# Varying an antibody Fv against a cyanobacterial dephospho-CoA kinase

The starting design was an antibody Fv modelled against dephospho-CoA kinase from Cyanobacteriota, the enzyme that completes coenzyme A synthesis.

Target sequence: MDTKPPRQRLIGLTGGIATGKSTVTDYLQQKYSVPILDADLYARQAVEPGSEILVAIARRYGPEILDQQGQLKRQALGEIVFNNAEEKQWLESQIHPFVGRCFRSALAQLKQEQTVLLSIPLLFEAQLTDWVTEIWVVTCGPQQQVERLIKRNGLTEAEALARITSQMPLAEKVALADVVLDNSGQIADLEPQIIKAWHHR

Starting design: VH: QVQLVQSGAEVKKPGASVKVSCKASGYEFTEYMIGWFRQAPGQGLEWIGDIYLRIFDLNYNEIFKGKATMTADTSTNTAYMELSSLRSEDTAVYYCSRYNVAYGFQYWGQGTLVTVSS VL: DIQMTQRPDSLSASVGDRVTMSCKSSQSVYSELAKLDLLTWYQQKPGQPPKLLIYWVSYRFSGVPDRFSGSGSGTDFTFTISSLQPEDIATYYCQNLGSSPRTFGQGTKVEIK

Co-folded model of the target and the binder:
């Protein structure tokens, strides 16, 4: 037992859209100083002016998708992919490998850490579950997801529902989770669940 | 407004080293690459290498490997290029330039004259 | 390593003349990721750093006058000034950005006769 080092704990954090994953990551970072690796941050970096992916985007949509600084006009790209699943799939196929490289690089630098949290909204959809040692899913009520999307993003109800249904159903994620964090109540209700999950090895 | 401001002219003896600085302003420093170039008197431009600060990716022209060293300080938004074992043929104007993958080397520093003489 | 050869080394022309110069690469400058020839043209005036004019062979950068144009594919590229102006006295460089090393041509010096 004591002759081998403990396996590094790799928490994959996912959940439904607008379920409050950032509340969990903020708490863990502040209380336990857990390194957080964020797929959304890496996806944003994938389209920075220094990234080769941006030239592929500009070729596909024309150089007008870029400003004079070589920055992506993100609103213009958003309008192209929002209502076109084929274009969204193409864009994701360009970004996905870059995000994977970022995770591998960051994890290599964090080999000495006991625990690392990987925040990956599409953990299941991207088939990344074998990268982690445990899966945490943040949930809330389906009507709460709709209400939070309308308020947070200024969407219509139909648009919010379309976003929710474009992802793997939240109930399926819950069924595959090692830990379920229920954020349907107040923030104070979430903290004891996080503490229990943290200490349950 | 994007600016790249380089350190002043240097006069060096053969065998010495020189470190040229390039201070960037008006943009997010780590989002772009910085490239280094030189131009000997009356000659064309020569690519030395580039650095992508987001991931610390270094790419040197083979003829400058072991001769040039590129570094950066993200707290001061300053890139550096050091040349070692200077020879008279290293006399040139040295440039830094901000690179993006779409347009290439769009913004340039004003140049730094390095003179190597006995 | 990829070599970029510009022709002519220098030229002299009158104001209003059409000026053409070539850039030939020893290897392809094609980027498979971009599916584009990544060839760039710069203008350099004496005592100044280079200025970006043309990217992706033929795309004029914002603010560059319409008289500047580029064309070509594969290994053969052309830069044209349709009506030479006095302020166009400079050396013009092509550069490979499609592969390493990021080689420049030796330049074409343009003068007013």
């Amino acid at each position: 037992m004591d002759t081998k080092p403990p396996r590094q704990r790799l928490i994959g954090l996912t959940g439904g859209i607008a379920t409050g994953k950032s509340t969990v990551t903020d708490y863990l970072q502040q209380k336990y100083s857990v390194p957080i690796l964020d797929a959304d941050l890496y996806a944003r970096q994938a389209v920075e002016p220094g990234s080769e992916i941006l030239v592929a985007i500009a070729r596909r949509y024309g150089p007008e998708i870029l400003d004079q600084q070589g920055q992506l006009k993100r609103q213009a790209l958003g309008e192209i992919v929002f209502n076109n699943a084929e274009e969204k799939q193409w864009l994701e196929s360009q970004i996905h490998p870059f995000v994977g490289r970022c995770f591998r690089s960051a994890l290599a630098q964090l080999k000495q850490e006991q625990t690392v949290l990987l925040s990956i909204p599409l953990l299941f959809e991207a088939q990344l579950t074998d990268w982690v040692t445990e899966i945490w899913v943040v949930t809330c009520g389906p009507q709460q997801q709709v209400e939070r999307l309308i308020k947070r993003n200024g969407l219509t109800e139909a648009e919010a529902l379309a976003r929710i249904t474009s992802q793997m159903p939240l109930a399926e994620k819950v069924a595959l989770a090692d830990v379920v964090l229920d954020n349907s109540g107040q923030i104070a209700d979430l903290e004891p669940q996080i503490i229990k999950a943290w200490h349950h090895r | 407004q994007v600016q790249l401001v380089q350190s002043g002219a240097e006069v060096k003896k053969p065998g010495a080293s020189v470190k040229v600085s390039c201070k960037a302003s008006g943009y997010e420093f780590t989002e772009y690459m910085i490239g280094w170039f030189r131009q000997a008197p009356g000659q064309g431009l020569e690519w030395i290498g580039d650095i992508y600060l987001r991931i610390f990716d270094l790419n040197y022209n083979e003829i400058f490997k072991g001769k040039a060293t590129m570094t950066a300080d993200t707290s001061t938004n300053t890139a550096y290029m050091e040349l070692s074992s200077l020879r008279s043929e290293d006399t040139a104007v040295y440039y830094c330039s901000r690179y993006n993958v779409a347009y290439g080397f769009q913004y340039w520093g004003q140049g730094t004259l390095v003179t190597v003489s006995s | 390593d990829i070599q970029m050869t510009q022709r002519p080394d220098s030229l002299s022309a009158s104001v209003g003349d059409r000026v053409t110069m070539s850039c030939k690469s020893s290897q392809s400058v094609y980027s498979e990721l971009a599916k584009l020839d990544l060839l760039t043209w710069y203008q350099q005036k004496p005592g100044q750093p280079p200025k970006l004019l043309i990217y992706w062979v033929s795309y004029r950068f914002s603010g560059v006058p319409d008289r500047f144009s580029g064309s070509g594919s594969g290994t053969d590229f052309t830069f044209t000034i349709s009506s030479l102006q006095p302020e166009d006295i400079a050396t013009y460089y092509c550069q490979n950005l499609g592969s390493s090393p990021r080689t420049f041509g030796q330049g074409t010096k343009v003068e007013i006769k």

Residues are numbered sequentially along each chain, and binder residues carry the prefix VH or VL. The Fv sat across two target loops and the helix between them. VH covered the E48–S51 and L66–Q71 loops, with a salt bridge from VH R54 to E48 and several hydrogen bonds to Q69 and Q71. VL lay along the helix at E52, V55, A58 and R59, and reached P63 and Q68.

All structures and effects on binding described here were computed, not measured. Each variant was built from the best design so far and compared with it.

## VH V101L

VH V101, in CDR-H3, made a backbone hydrogen bond with target P49 and lay against G50, S51, E52 and V55. With leucine there, the variant ranked far worse. No reliable pose emerged, so the cause is uncertain, but the longer side chain may not have fitted the loop as it then stood.

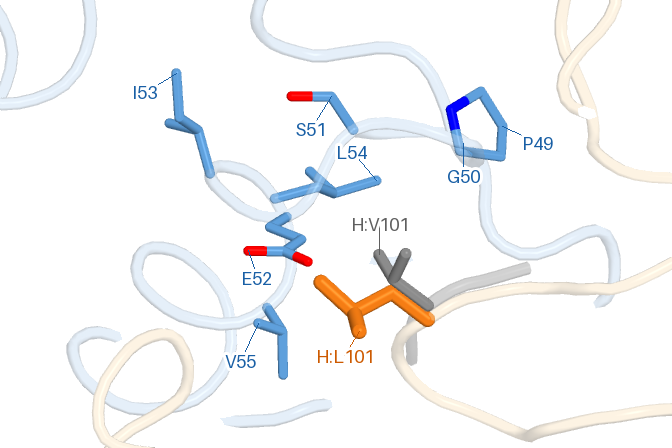
VH V101L is overlaid on the earlier pose beside target P49–V55, with the old side chain gray, the new one orange and target residues blue. The close-ups each come from a single predicted structure, whose polar contacts are dashed; a bond that most other predictions lack is treated as absent in the text.

## VH Y32E/Y107F

VH Y32 rested on target P49 and hydrogen-bonded to Q71 and the Q69 backbone, while VH Y107 touched and hydrogen-bonded to Q69. Changing both gave a far worse ranking and no trustworthy pose. Glutamate would bring negative charge near target E48, and phenylalanine lacks tyrosine's hydroxyl. Either could have been responsible.

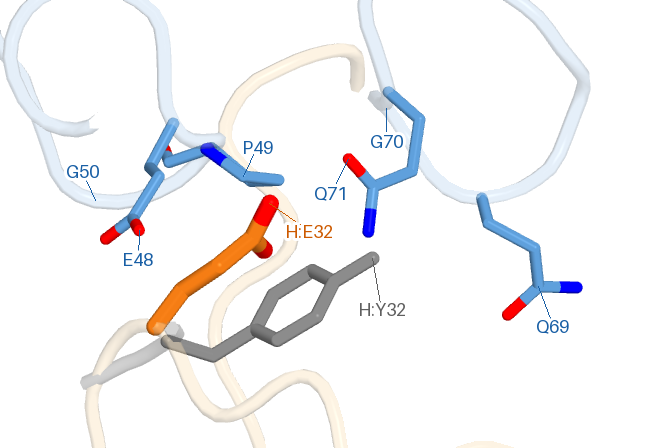
VH Y32E is placed on the earlier pose, with target E48–G50 and Q69–Q71.

## VH Y107T

Here VH Y107, a partner of target Q69, was changed alone. This variant ranked far worse, and its placement was unresolved. Threonine has a hydroxyl, but probably neither the reach nor the broad face that tyrosine offered Q69.

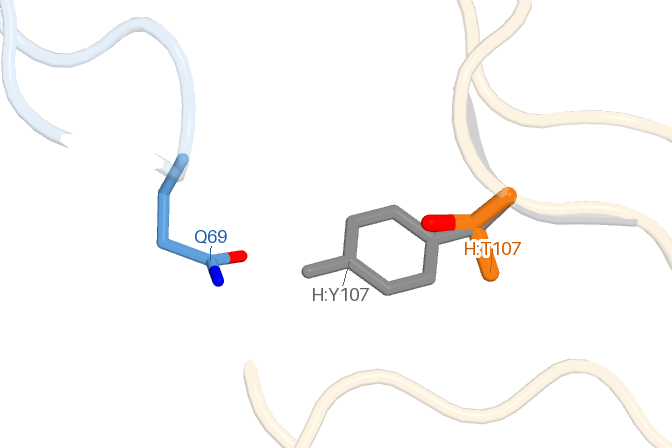
VH Y107T is shown on the earlier pose next to target Q69.

## VL A34S/Y59H

VL A34 touched target V55, and VL Y59 lay against P63. The pair of changes ranked far worse, leaving no dependable model of the complex. Both put more polar groups against nonpolar side chains, a plausible cost that could not be assigned to either alone.

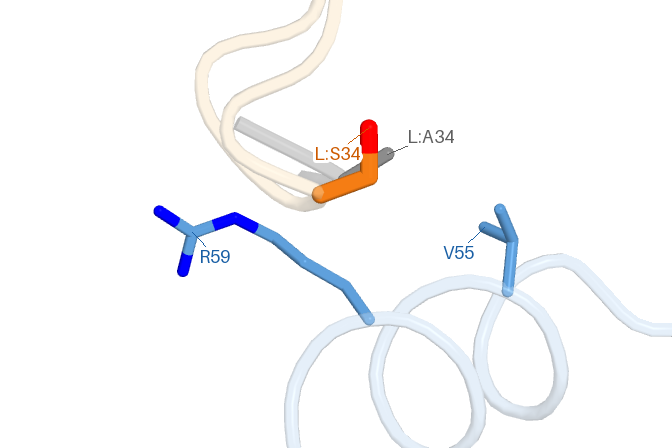
VL A34S is superimposed on the earlier pose near target V55 and R59.

## VH Y52R/R98Q

VH Y52 covered target G50, and VH R98 hydrogen-bonded to both the side chain and backbone of Q69. The variant ranked about level with the starting design, which was retained.

VH R52 hydrogen-bonded to the Q45 backbone and contacted target G50, S51 and F98, while VH M33 also met G50. However, VH Q98 made no stable contact, VH Y107 lost Q69, and VH Q106 lost its bond to Q68. Gains around one loop may have offset losses at the other.

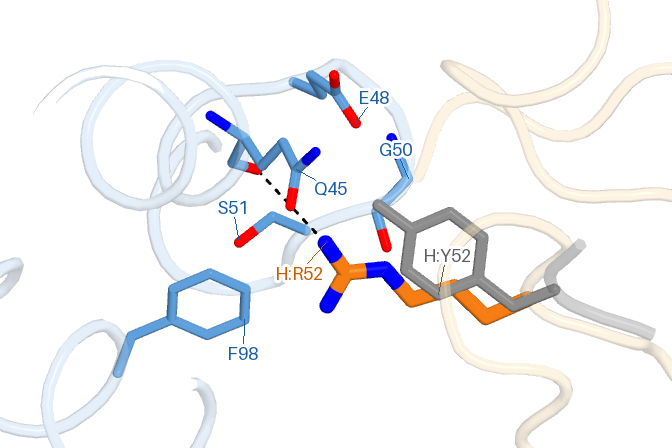
VH Y52R is shown with target Q45, E48, G50, S51 and F98.

## VL Y59R

This change replaced only VL Y59, the ring beside target P63. The result ranked far worse and could not be docked with confidence. Aromatic rings stack well on proline, and a flexible, charged arginine was probably a poor substitute.

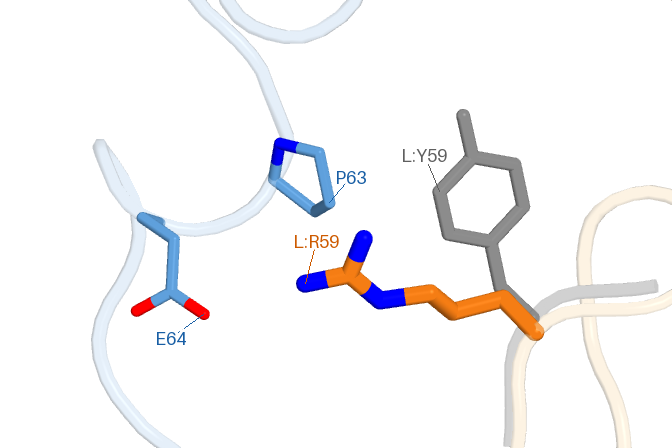
VL Y59R is laid over the earlier pose by target P63 and E64.

## VH Y99L

VH Y99, in CDR-H3, had no consistent contact with the target. Leucine ranked better, and this variant became the best design so far.

VH L99 only grazed P49, but neighbouring VH N100 gained a hydrogen bond to the Q69 backbone and a contact with G70. The benefit was probably indirect, arising from how the loop settled.

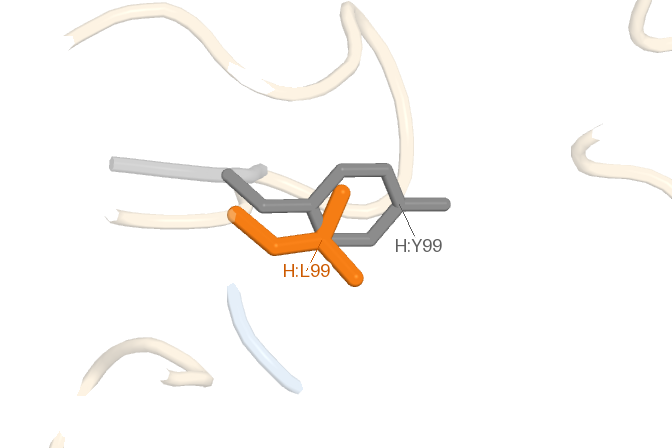
VH Y99L is shown with no target residue close enough to draw.

## VH N100T/V101L

VH N100 now touched target P49 and G70 and bonded to the Q69 backbone. VH V101 held its backbone bond with P49 and touched G50, E52 and V55. The double change ranked better and was carried forward.

VH T100 kept only the G70 contact. VH L101 preserved the P49 bond and lay against G50, S51 and E52. Elsewhere, VH Y52 gained a hydrogen bond to E48, and VL W56 lost contact with V55. The same leucine had ranked far worse in the starting design, so VH L99, T100 or both may have reshaped the loop to accommodate it. A substitution's effect can depend heavily on its neighbours.

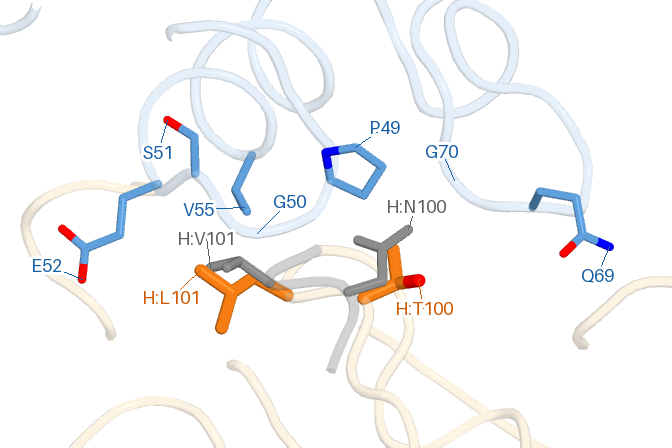
VH N100T and V101L appear with target P49–E52, V55, Q69 and G70.

## VH L101R/A102L

VH L101 sat against target P49–E52, while VH A102 just brushed V55 and L66. Enlarging both ranked far worse, with no credible pose. Arginine might have paired with a nearby target glutamate, but two larger side chains may have crowded this closely fitted loop.

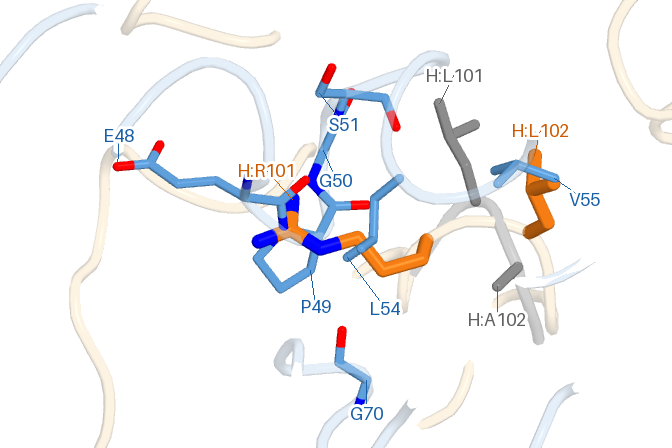
VH L101R and A102L are overlaid on the earlier pose among target E48–S51, L54, V55 and G70.

## VH A102V

VH A102, with its faint contacts to target V55 and L66, was next changed to valine alone. The ranking hardly moved, and alanine stayed.

Valine packed against both residues. VH M33 gained G50 and VL A34 gained a backbone bond to R59, but VH L101 lost G50, and VH T100 traded G70 for P49. Filling this space seemed to redistribute contacts without improving the overall fit.

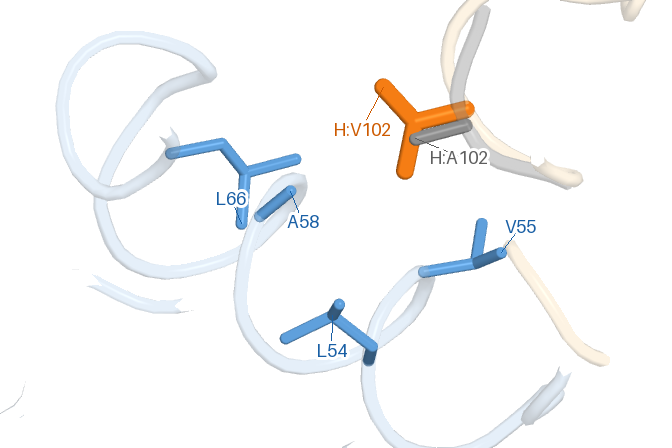
VH A102V is shown with target L54, V55, A58 and L66.

## VH Y32S/Y107P

VH Y32 still engaged target P49, Q69 and Q71, and VH Y107 still held Q69. Serine and proline in their places ranked far worse.

VH S32 made only glancing contact with P49 and G50, and VH P107 had no lasting contact. VH R98 also lost a hydrogen bond to Q69, and VH Y103 slipped off Q68. Together, the two tyrosines appeared to support much of the network around this glutamine-rich loop.

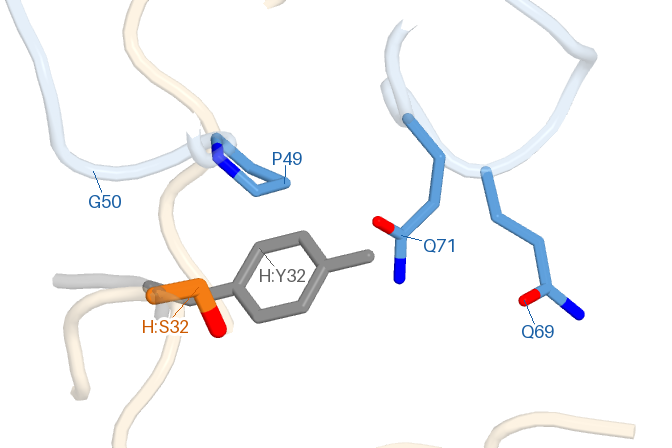
VH Y32S is drawn beside target P49, G50, Q69 and Q71.

## VL Y59Q/S62D

VL Y59 lay on target P63, and VL S62 touched and hydrogen-bonded to Q68. This variant ranked worse than the best design so far.

VL Q59 scarcely reached P63, VL D62 stayed against Q68 without the hydrogen bond, and VH Y103 lost its Q68 contact. Both changes may have contributed, since one removed a ring and the other a hydrogen-bond donor.

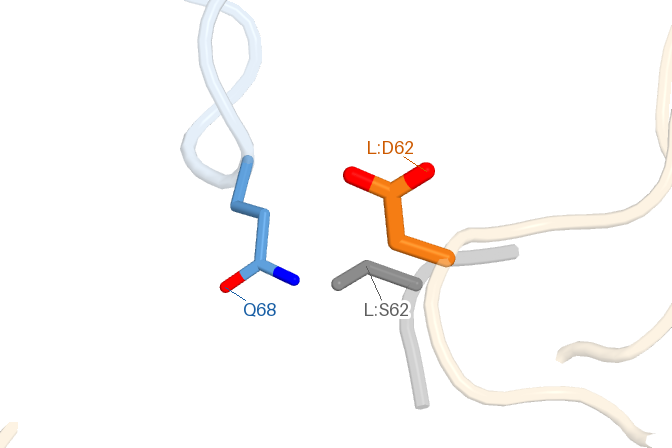
VL S62D is shown next to target Q68.

## VH T30N

VH T30 made only marginal contact with target E48. Asparagine ranked about the same and was not kept. It was equally distant from E48, suggesting a peripheral position, although VH Y103 lost contact with Q68.

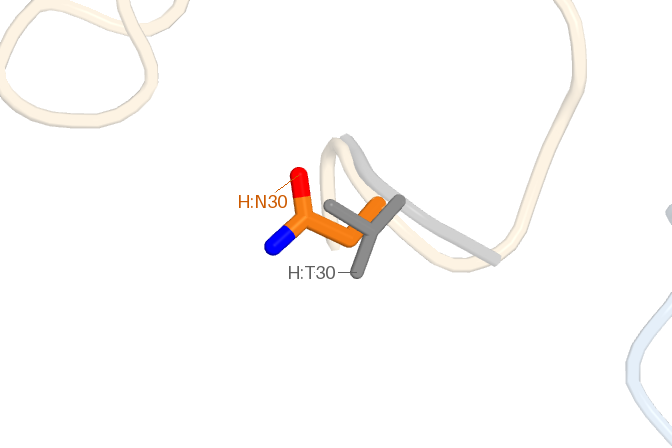
VH T30N appears with no target residue near enough to include.

## VL L33F/L36V

In CDR-L1, VL L33 touched target E52 and VL L36 touched R59. Changing the two together ranked better, giving a new best design so far.

VL F33 spread across E52, I53 and A56, VL V36 kept the R59 contact, and VL A34 gained A56. Broader coverage of the helix's nonpolar surface by phenylalanine is a likely explanation, though neither change was tested alone.

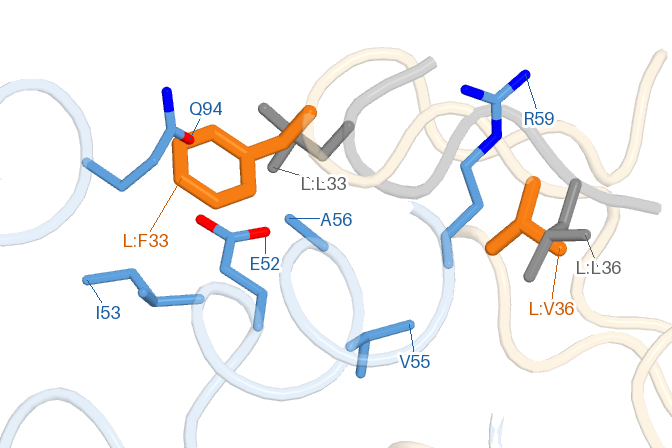
VL L33F and L36V are shown with target E52, I53, V55, A56, R59 and Q94.

## VH E28T

VH E28 had no persistent contact with the target. The threonine variant ranked essentially the same and was set aside. Threonine made no steady contact either, so the charge here seemed to matter little.

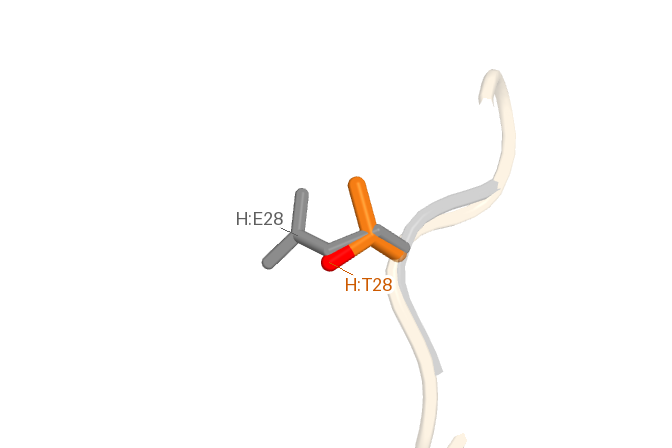
VH E28T is shown with no target residue within drawing range.

## The final design

The best design overall combined VH Y99L/N100T/V101L with VL L33F/L36V. It ranked far better than the start, and its interface was predicted with confidence.

Final design: VH: QVQLVQSGAEVKKPGASVKVSCKASGYEFTEYMIGWFRQAPGQGLEWIGDIYLRIFDLNYNEIFKGKATMTADTSTNTAYMELSSLRSEDTAVYYCSRLTLAYGFQYWGQGTLVTVSS VL: DIQMTQRPDSLSASVGDRVTMSCKSSQSVYSEFAKVDLLTWYQQKPGQPPKLLIYWVSYRFSGVPDRFSGSGSGTDFTFTISSLQPEDIATYYCQNLGSSPRTFGQGTKVEIK

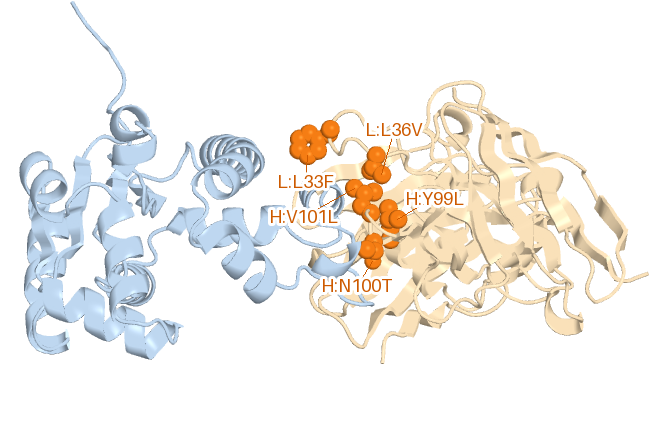
The whole final complex shows the target in pale blue, the binder in pale orange and the changed side chains as orange spheres.

## What this target wants from a binder

At the target's L66–Q71 loop, the predictions favored tyrosines at VH 32 and 107, which offered both packing and hydrogen bonds, supported by the unchanged VH Y103. At the E48–S51 loop, the best design kept the VH R54 salt bridge and backbone bonds from VH E31 and L101. Leucine at VH 101 was favored only in the company of VH L99 and T100.

Along the target helix, the predictions favored nonpolar coverage by VL F33, A34 and V36, followed by VL Y59 against P63 and a hydrogen-bond donor at VL 62 for Q68, although several of these were tested only in pairs.

They argued against replacing VH Y32, VH Y107 or VL Y59 with the residues tried, and against combining arginine at VH 101 with leucine at VH 102. The peripheral changes at VH 28 and 30 offered no predicted gain.